# Nanobody changes against an Algoriphagus thermonuclease family protein

Target, a thermonuclease family protein from Algoriphagus: MKRTVLILFFFGLSFYSYSQERHGPYKISKFVDGDTFWIKGENGKAIKIRLTGVDTPEVEWKGLTSEEPFGKEASEFVKKFLKGKKVLLEYDIQRYDRFGRTLAYVYLEDSAFLNAHLLEVGLAQVATFPPNVKYVELFTEIQKKAREEGIGMWR

Starting nanobody, numbered sequentially along the chain: QVQLQESGGGLVQAGGSLRLSCAASGYTSSISSMGWYRQAPGKEREFVAAIFAADYTYYADSVKGRFTISRDNAKNTVYLQMNSLKPEDTAVYYCAALSIPGTVKRYWGQGTQVTVSS

This is the structural model for those sequences.
Amino acid sequence: MKRTVLILFFFGLSFYSYSQERHGPYKISKFVDGDTFWIKGENGKAIKIRLTGVDTPEVEWKGLTSEEPFGKEASEFVKKFLKGKKVLLEYDIQRYDRFGRTLAYVYLEDSAFLNAHLLEVGLAQVATFPPNVKYVELFTEIQKKAREEGIGMWR
Amino acid sequence: QVQLQESGGGLVQAGGSLRLSCAASGYTSSISSMGWYRQAPGKEREFVAAIFAADYTYYADSVKGRFTISRDNAKNTVYLQMNSLKPEDTAVYYCAALSIPGTVKRYWGQGTQVTVSS
């Protein structure tokens, strides 16, 4: 169990078995949209990543016309966020969707949490699909604050 | 765990400019975004501007085009450049930070007065 717990020094694995296990770092090989991109995985294999627990808006947003470019804005945010960076992946219970995409929580090496930042800026909505519920409470609270302040799509 | 200190407020004539600063200290590695709110007498505190990851910025419509938010990550400091000030901008300006690792928590500064005279 690699990188299981910083606290393993003093308390043992069972006390902190829910600590994040992050895989990587990996290079980004291709951007697709606000919640989907490719990485160069182990042995140089291309892996398609879908962000777990969030969904970027496509075209329509309730209360706004379809002319608002939140889909483009989410894509540009992710491109800028990931530019020149490597990523670490954390998995939930279900690792693949029915299209064969790898479902992941995505971090930069400095621990910046991409899935959460998209919610914070109002460029994604919470999209919870059991059994992948690890961060539903955190994501819901972040979305609530973005809505209260009218940020991004919540304007 | 996070302390915020504003500076740069004061009295300015309409049409003038001010630059506010907010320095963060303490556990600053947990900060995901920083921004500015303001509260005029008898009014609710309102959002002004914020800077997020990837230097993504967002402005209230009332200040868009006149105010610019920026930061210096080496100093853990955010700035609000306020140009073309109007009497309606008169308020106490509060720095805010949002911490996301773990639980979501917002931290507030003590505020700095901005007064715009006619």
């Amino acid at each position: 169990m690699k990188r299981t717990v910083l606290i393993l020094f003093f308390f043992g694995l069972s006390f902190y078995s829910y600590s994040q296990e992050r895989h990587g770092p990996y290079k980004i090989s291709k951007f697709v949209d606000g919640d989907t991109f490719w990485i160069k995985g182990e042995n140089g294999k291309a892996i398609k990543i879908r962000l777990t627990g969030v969904d970027t808006p496509e075209v329509e947003w309730k209360g706004l016309t379809s002319e608002e470019p939140f889909g483009k804005e989410a894509s540009e945010f992710v491109k800028k966020f990931l530019k020149g960076k490597k990523v670490l992946l954390e998995y939930d219970i279900q690792r693949y969707d029915r299209f064969g995409r790898t479902l992941a929580y995505v971090y930069l090496e400095d621990s910046a949490f991409l899935n959460a930042h998209l919610l914070e800026v109002g460029l994604a909505q919470v999209a919870t699909f059991p059994p992948n519920v690890k961060y539903v409470e955190l994501f819901t609270e972040i979305q609530k604050k973005a809505r209260e302040e009218g940020i991004g799509m919540w304007r | 765990q996070v302390q915020l200190q504003e500076s740069g407020g004061g009295l300015v004539q309409a049409g003038g400019s001010l630059r506010l600063s907010c320095a963060a200290s303490g556990y600053t590695s947990s900060i995901s975004s920083m921004g500015w709110y303001r509260q005029a007498p008898g009014k609710e505190r309102e959002f002004v501007a914020a800077i997020f990851a990837a230097d993504y910025t967002y402005y209230a419509d009332s200040v868009k085009g006149r105010f610019t938010i920026s930061r210096d990550n080496a100093k853990n400091t955010v700035y609000l450049q306020m140009n073309s000030l109007k009497p309606e901008d008169t308020a106490v300006y509060y720095c805010a930070a949002l911490s996301i690792p773990g639980t979501v928590k917002r931290y507030w500064g003590q505020g700095t007065q901005v007064t715009v005279s006619s």

All structures and binding effects described here are predicted, not measured.

## p.Val104Ser

Val104, in the binder's CDR3, rests against target Glu141, Ile142 and Lys145. With serine there, the design scores far below the starting nanobody, which remains the working design. No reliable pose emerges, probably because a small polar group cannot cover Ile142 and the aliphatic stems of its charged neighbors.

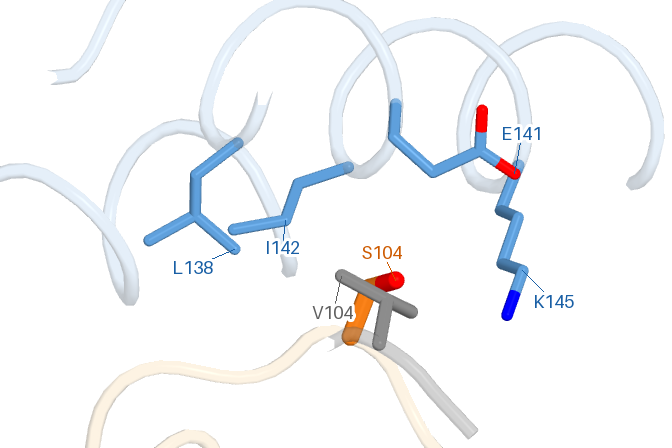
p.Val104Ser beside target Glu141, Ile142 and Lys145, with the old side chain gray, the new one orange and target residues blue. These views use one predicted model apiece and draw its polar contacts as dashes; the description keeps to bonds found in a majority of the models.

## p.Ile100Val

Ile100 of CDR3 lies against target Glu120 and Ile142. The valine design scores far below the working design and has no dependable placement. Valine is just one carbon smaller, suggesting that this contact needs isoleucine's full reach.

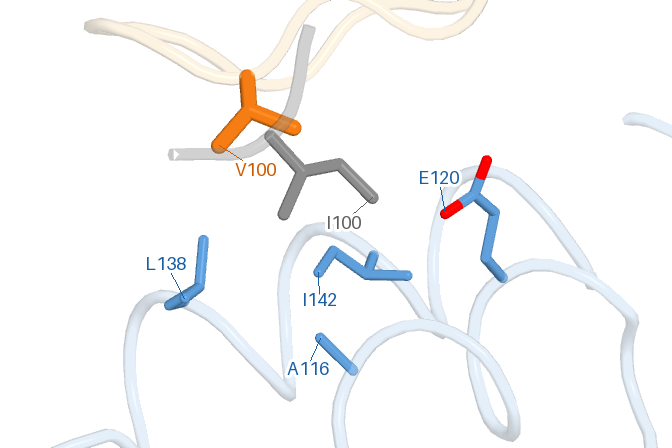
p.Ile100Val with target Ala116, Glu120, Leu138 and Ile142.

## p.Ser33Asn + p.Tyr58Ile

The binder's Ser33 (CDR1) hydrogen-bonds to target Glu120, while its Tyr58 (CDR2) bonds to the backbone of target Gly150 and contacts Ile151 and Arg155. Changed together, they score far below the working design, leaving the pose uncertain. Asparagine alters the donor geometry and isoleucine has no hydroxyl, so either could be responsible.

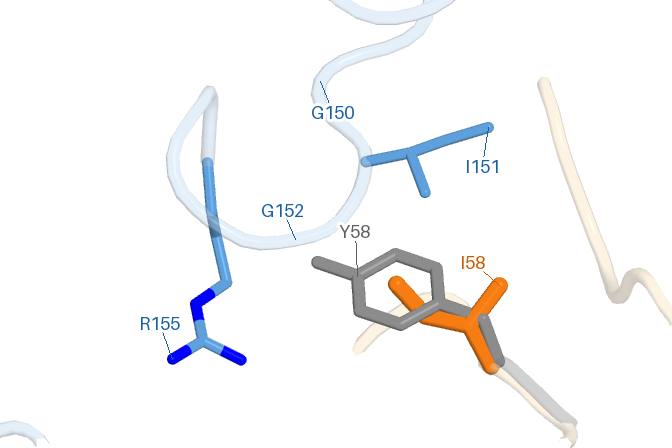
p.Tyr58Ile overlaid on the earlier pose, with target Gly150, Ile151, Gly152 and Arg155.

## p.Ser33Gly

Here only the binder's Ser33, hydrogen-bonded to target Glu120, changes. The result is far below the working design, and the binder finds no convincing position. Glycine has no hydroxyl to offer the carboxylate, which suggests that this bond helps anchor CDR1.

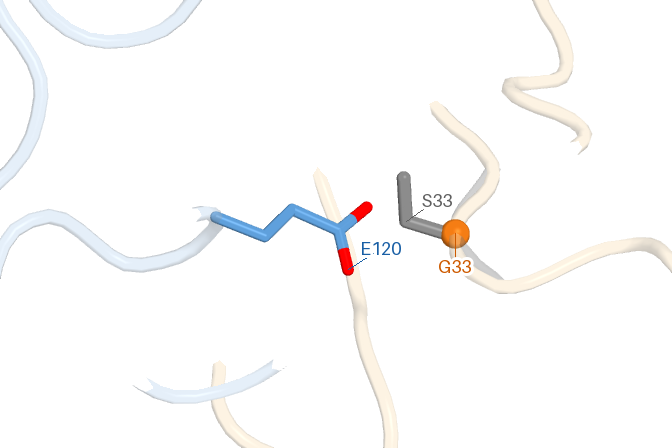
p.Ser33Gly overlaid on the earlier pose, near target Glu120.

## p.Arg106His

Arg106 in CDR3 forms a salt bridge with target Glu149. Histidine scores below the working design. It leans on target Lys145 instead, and is probably too short and too weakly charged to maintain the bridge.

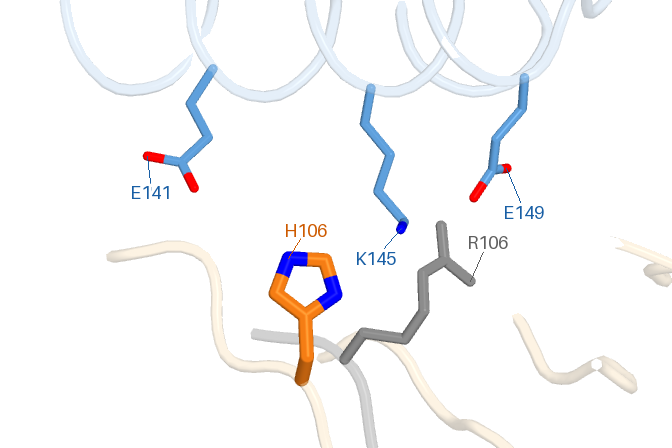
p.Arg106His with target Glu141, Lys145 and Glu149.

## p.Tyr56Lys + p.Gly102Thr

Tyr56 of CDR2 hydrogen-bonds to target Glu73 and nestles against it, Phe77, Val121 and Leu123; Gly102 of CDR3 only grazes target Leu138. This pair scores far below the working design, with no trustworthy pose. Lysine seems a poor substitute for a ring on a largely hydrophobic patch, although threonine may contribute too.

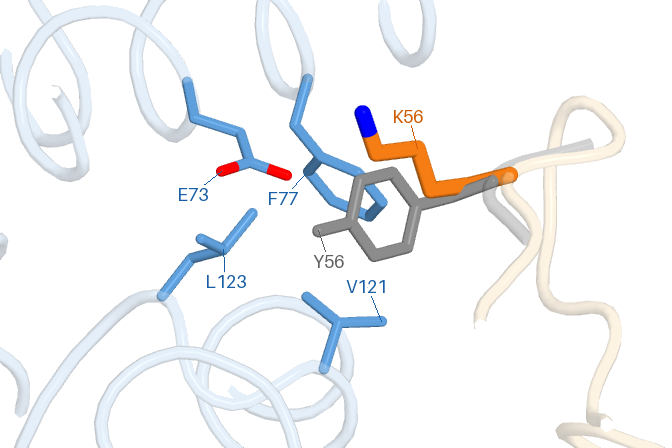
p.Tyr56Lys overlaid on the earlier pose, with target Glu73, Phe77, Val121 and Leu123.

## p.Tyr56Gly

This change alone removes the binder's Tyr56 ring from target Glu73, Phe77, Val121 and Leu123. The design scores far below the working design and cannot be placed reliably. Leaving that patch uncovered is the likely cost, along with a more flexible CDR2.

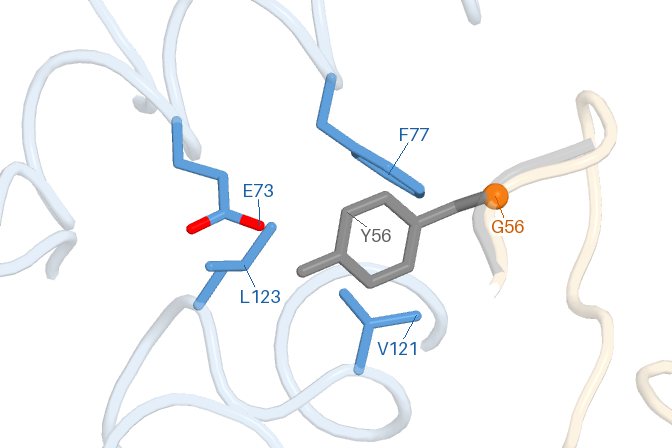
p.Tyr56Gly overlaid on the earlier pose, with target Glu73, Phe77, Val121 and Leu123.

## p.Ser32Gly + p.Ala53Phe

Ser32 of CDR1 supplies another hydrogen bond to target Glu120, and Ala53 of CDR2 sits against target Phe81 and His117. The combination scores far below the working design, its binding mode unresolved. The missing hydroxyl, crowding by the new ring, or both could explain this.

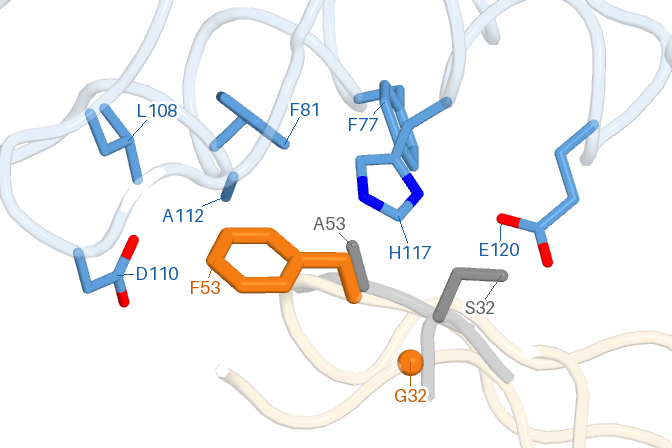
p.Ser32Gly + p.Ala53Phe with target residues including Phe81, His117 and Glu120.

## p.Ala53Thr

The binder's Ala53 methyl group meets target Phe81 and His117. With threonine, the design scores below the working design. The new residue only skims target Asp110, Ala112 and His117, and binder Tyr58 loses its bond to the target's Gly150 backbone. A larger, more polar group apparently seats less well here.

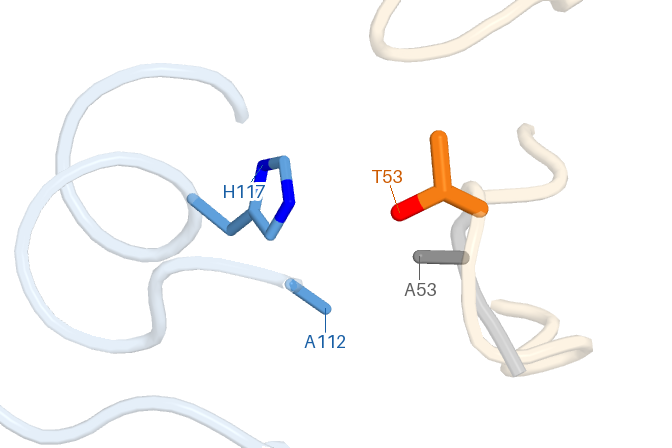
p.Ala53Thr near target Ala112 and His117, with the old binder overlaid on the new pose.

## p.Gly102Pro

Gly102 in CDR3 makes only glancing contact with target Leu138. Proline scores above the working design, and the change is carried forward. Its contact with Leu138 is equally faint, and binder Arg106 now approaches the like-charged target Lys145, so contacts do not explain the gain. Proline may stiffen the loop in a suitable shape.

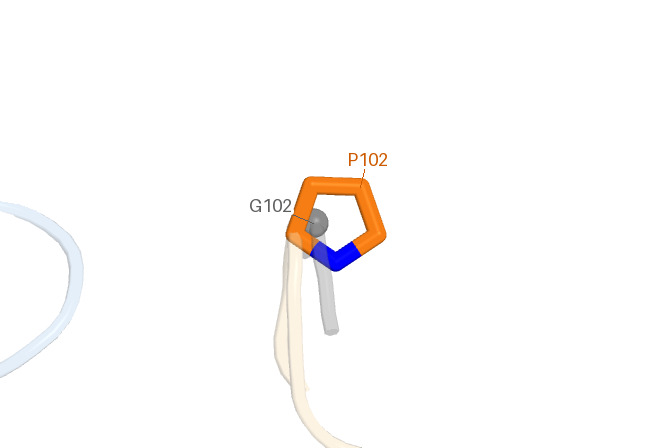
p.Gly102Pro, with no target residue close enough to be drawn.

## p.Ser32Arg

The binder's Ser32 hydrogen-bonds to target Glu120. Arginine scores far below the working design, now carrying Pro102, and yields no credible pose. Although its charge complements glutamate, it is probably too long for a site suited to a short hydroxyl.

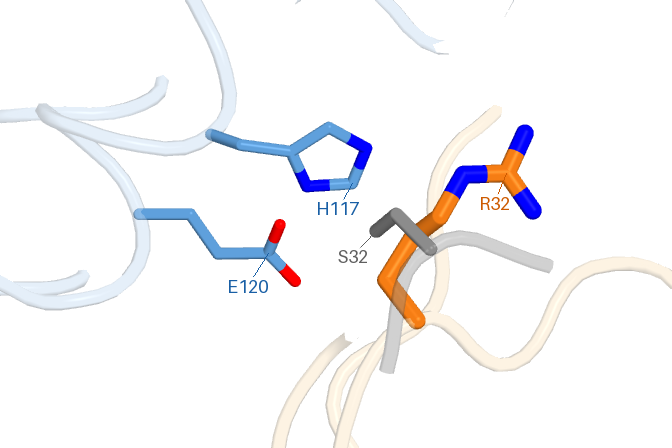
p.Ser32Arg with target His117 and Glu120.

## p.Phe52Leu

Phe52 of CDR2 covers target Glu120 and Val121. Substituting leucine gives a score far below the working design, without a well-defined complex. Hydrophobicity alone seems insufficient, and the broad, flat ring may be what fits this surface.

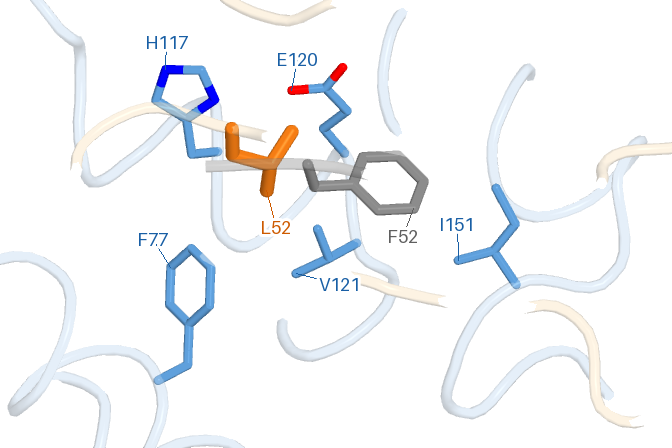
p.Phe52Leu with target residues including Glu120, Val121 and Ile151.

## p.Ala53Ser

Serine adds a hydroxyl to the binder's Ala53, which contacts target Phe81 and His117. The design scores far below the working design. The pose shifts, leaving Ser53 just brushing target Phe81, Asp110 and Ala112. Binder Phe52 and Tyr56 gain contacts, but Ser32 loses its bond to target Glu120 and Ala54 parts from target Lys80. Since serine fares worse than the larger threonine, polarity probably matters here more than size alone.

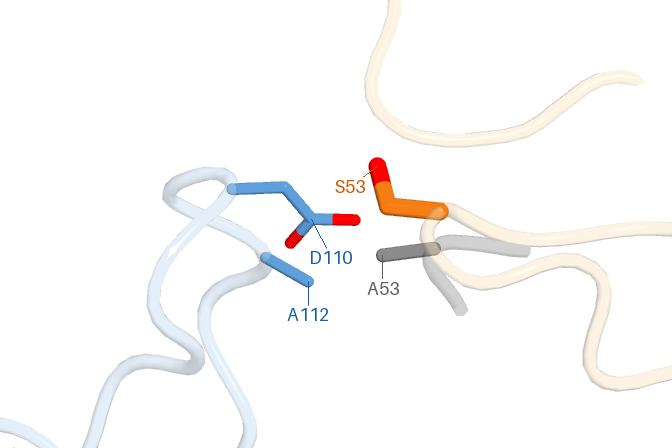
p.Ala53Ser near target Asp110 and Ala112, with the old binder overlaid on the new pose.

## p.Ser32Ile

Isoleucine replaces the binder's Ser32, a hydrogen-bond donor to target Glu120. This design scores far below the working design. Ile32 presses against target His117 and Glu120 but cannot bond to the carboxylate through its side chain. Together with the arginine result, this points to a need for a small polar residue.

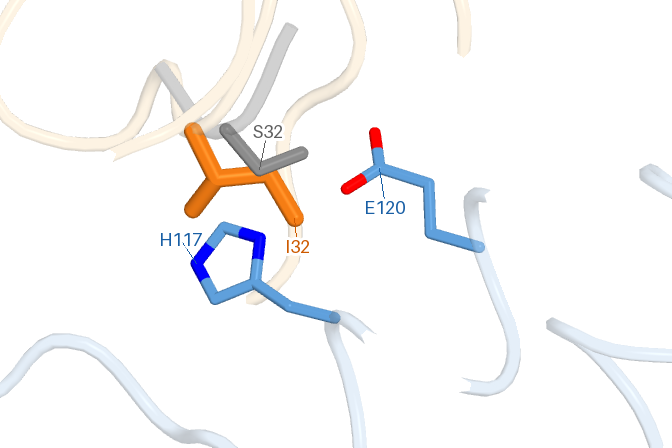
p.Ser32Ile with target His117 and Glu120.

## p.Ser33Gly + p.Phe52Leu

The binder's Ser33 bonds to target Glu120, and its Phe52 lies over Glu120 and Val121. The double change scores far below the working design, and its placement is doubtful. Each change is already damaging alone, and neither appears to compensate for the other.

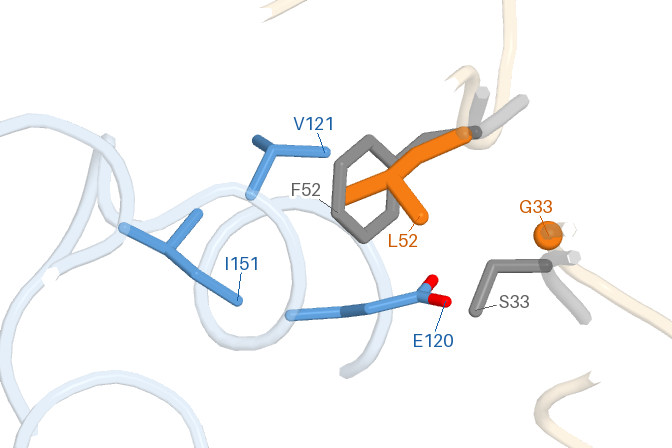
p.Ser33Gly + p.Phe52Leu with target Glu120, Val121 and Ile151.

## p.Ala54Ile

Ala54 of CDR2 touches target Lys80 and Phe81 and makes a backbone hydrogen bond with Lys80. Isoleucine scores above the working design and is retained alongside Pro102. The hydrogen bond disappears, but Ile54 keeps both neighbors and also reaches target Phe77. The added hydrophobic contact probably outweighs the lost bond.

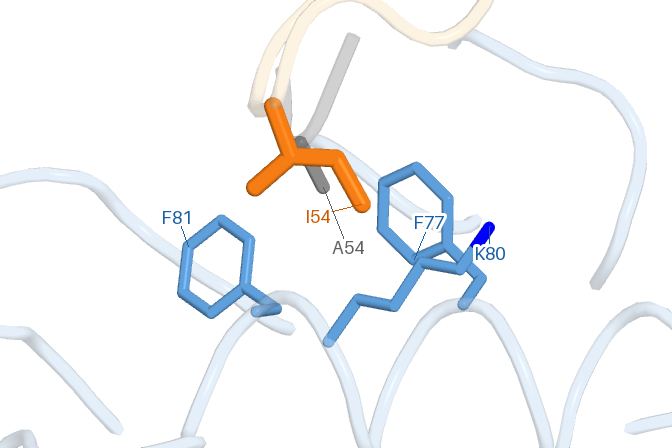
p.Ala54Ile with target Phe77, Lys80 and Phe81.

## p.Tyr56Trp + p.Pro101Leu

The binder's Tyr56 bonds to target Glu73 and covers Phe77, Val121 and Leu123, while Pro101 of CDR3 lightly touches target Phe113 and Leu138. The pair scores above the working design, and both changes are kept.

Trp56 gives up the hydrogen bond but keeps the packing and extends it to target Glu76. Leu101 settles against target Phe113, and binder Ile100 gains target Ala116. Binder Tyr58 trades hydrogen bonds with target Gly150, Gly152 and Arg155 for packing and a backbone bond at target Val121. Broader nonpolar coverage is a plausible reason for the gain, but neither change can be credited separately.

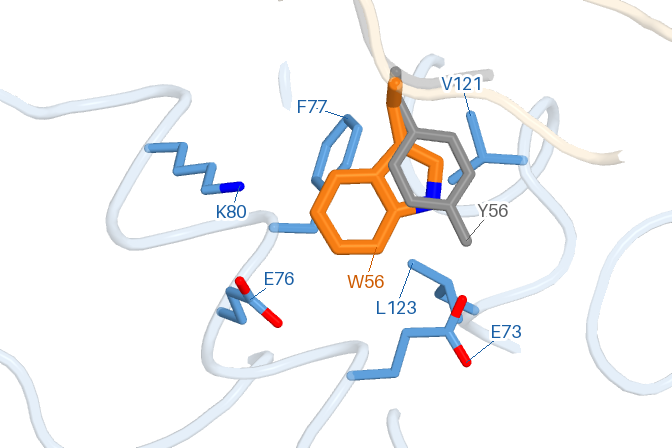
p.Tyr56Trp with target residues including Glu73, Glu76, Phe77, Val121 and Leu123.

## p.Ile54Tyr

The binder's Ile54 lies against target Phe77, Lys80 and Phe81. Tyrosine scores below the working design, so isoleucine stays. Tyr54 restores the backbone bond to Lys80, and binder Ile100 gains target His117, but position 54 no longer contacts Phe77. This resembles the alanine pattern, again suggesting that reaching Phe77 matters more than the bond.

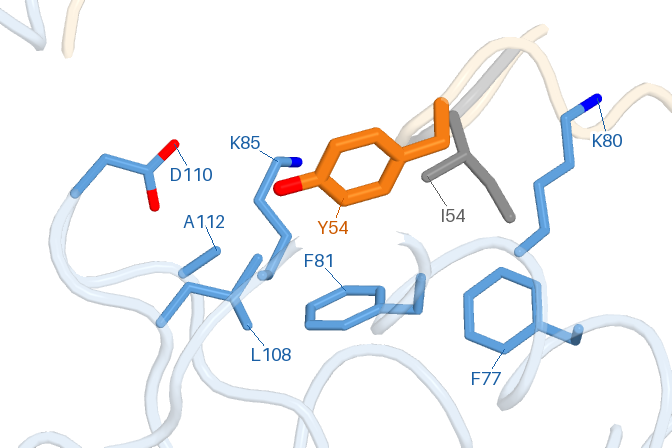
p.Ile54Tyr with target residues including Phe77, Lys80 and Phe81.

## The resulting design

The best design carries p.Ala54Ile + p.Tyr56Trp + p.Pro101Leu + p.Gly102Pro. It scores far above the starting nanobody, and its interface is predicted with confidence.

Its sequence: QVQLQESGGGLVQAGGSLRLSCAASGYTSSISSMGWYRQAPGKEREFVAAIFAIDWTYYADSVKGRFTISRDNAKNTVYLQMNSLKPEDTAVYYCAALSILPTVKRYWGQGTQVTVSS

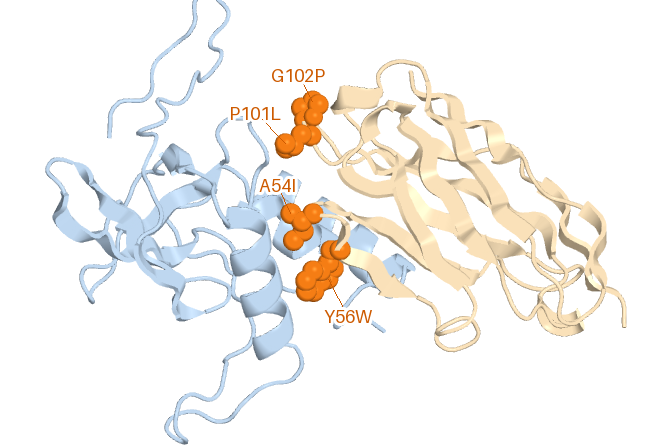
The whole final complex, with the target pale blue, the binder pale orange and side chains that differ from the start as orange spheres.

## What the predictions favor

At target Glu120, the predictions favor short hydrogen-bond donors at binder positions 32 and 33, with the Phe52 ring covering Glu120 and Val121. Around target Phe77, Phe81 and Leu123, they favor nonpolar side chains of matched size: alanine at 53 against target His117, isoleucine at 54 reaching Phe77, and a large aromatic at 56.

In CDR3, Ile100 and Val104 cover target Ile142, and Arg106 pairs with target Glu149. Proline is favored at 102, possibly for rigidity, while leucine at 101 is supported only in combination with Trp56. In the final model, binder Tyr58 bonds to the target's Val121 backbone. The framework also contributes, untested by any change: Tyr37 bonds to target Glu149, Phe47 contacts target Ile151, and Asp61 forms a salt bridge with target Arg155.

The predictions disfavor replacing either CDR1 serine, shrinking the side chains at 52, 56 or 100, adding a hydroxyl at 53 or 104, placing tyrosine at 54, and giving up the arginine at 106.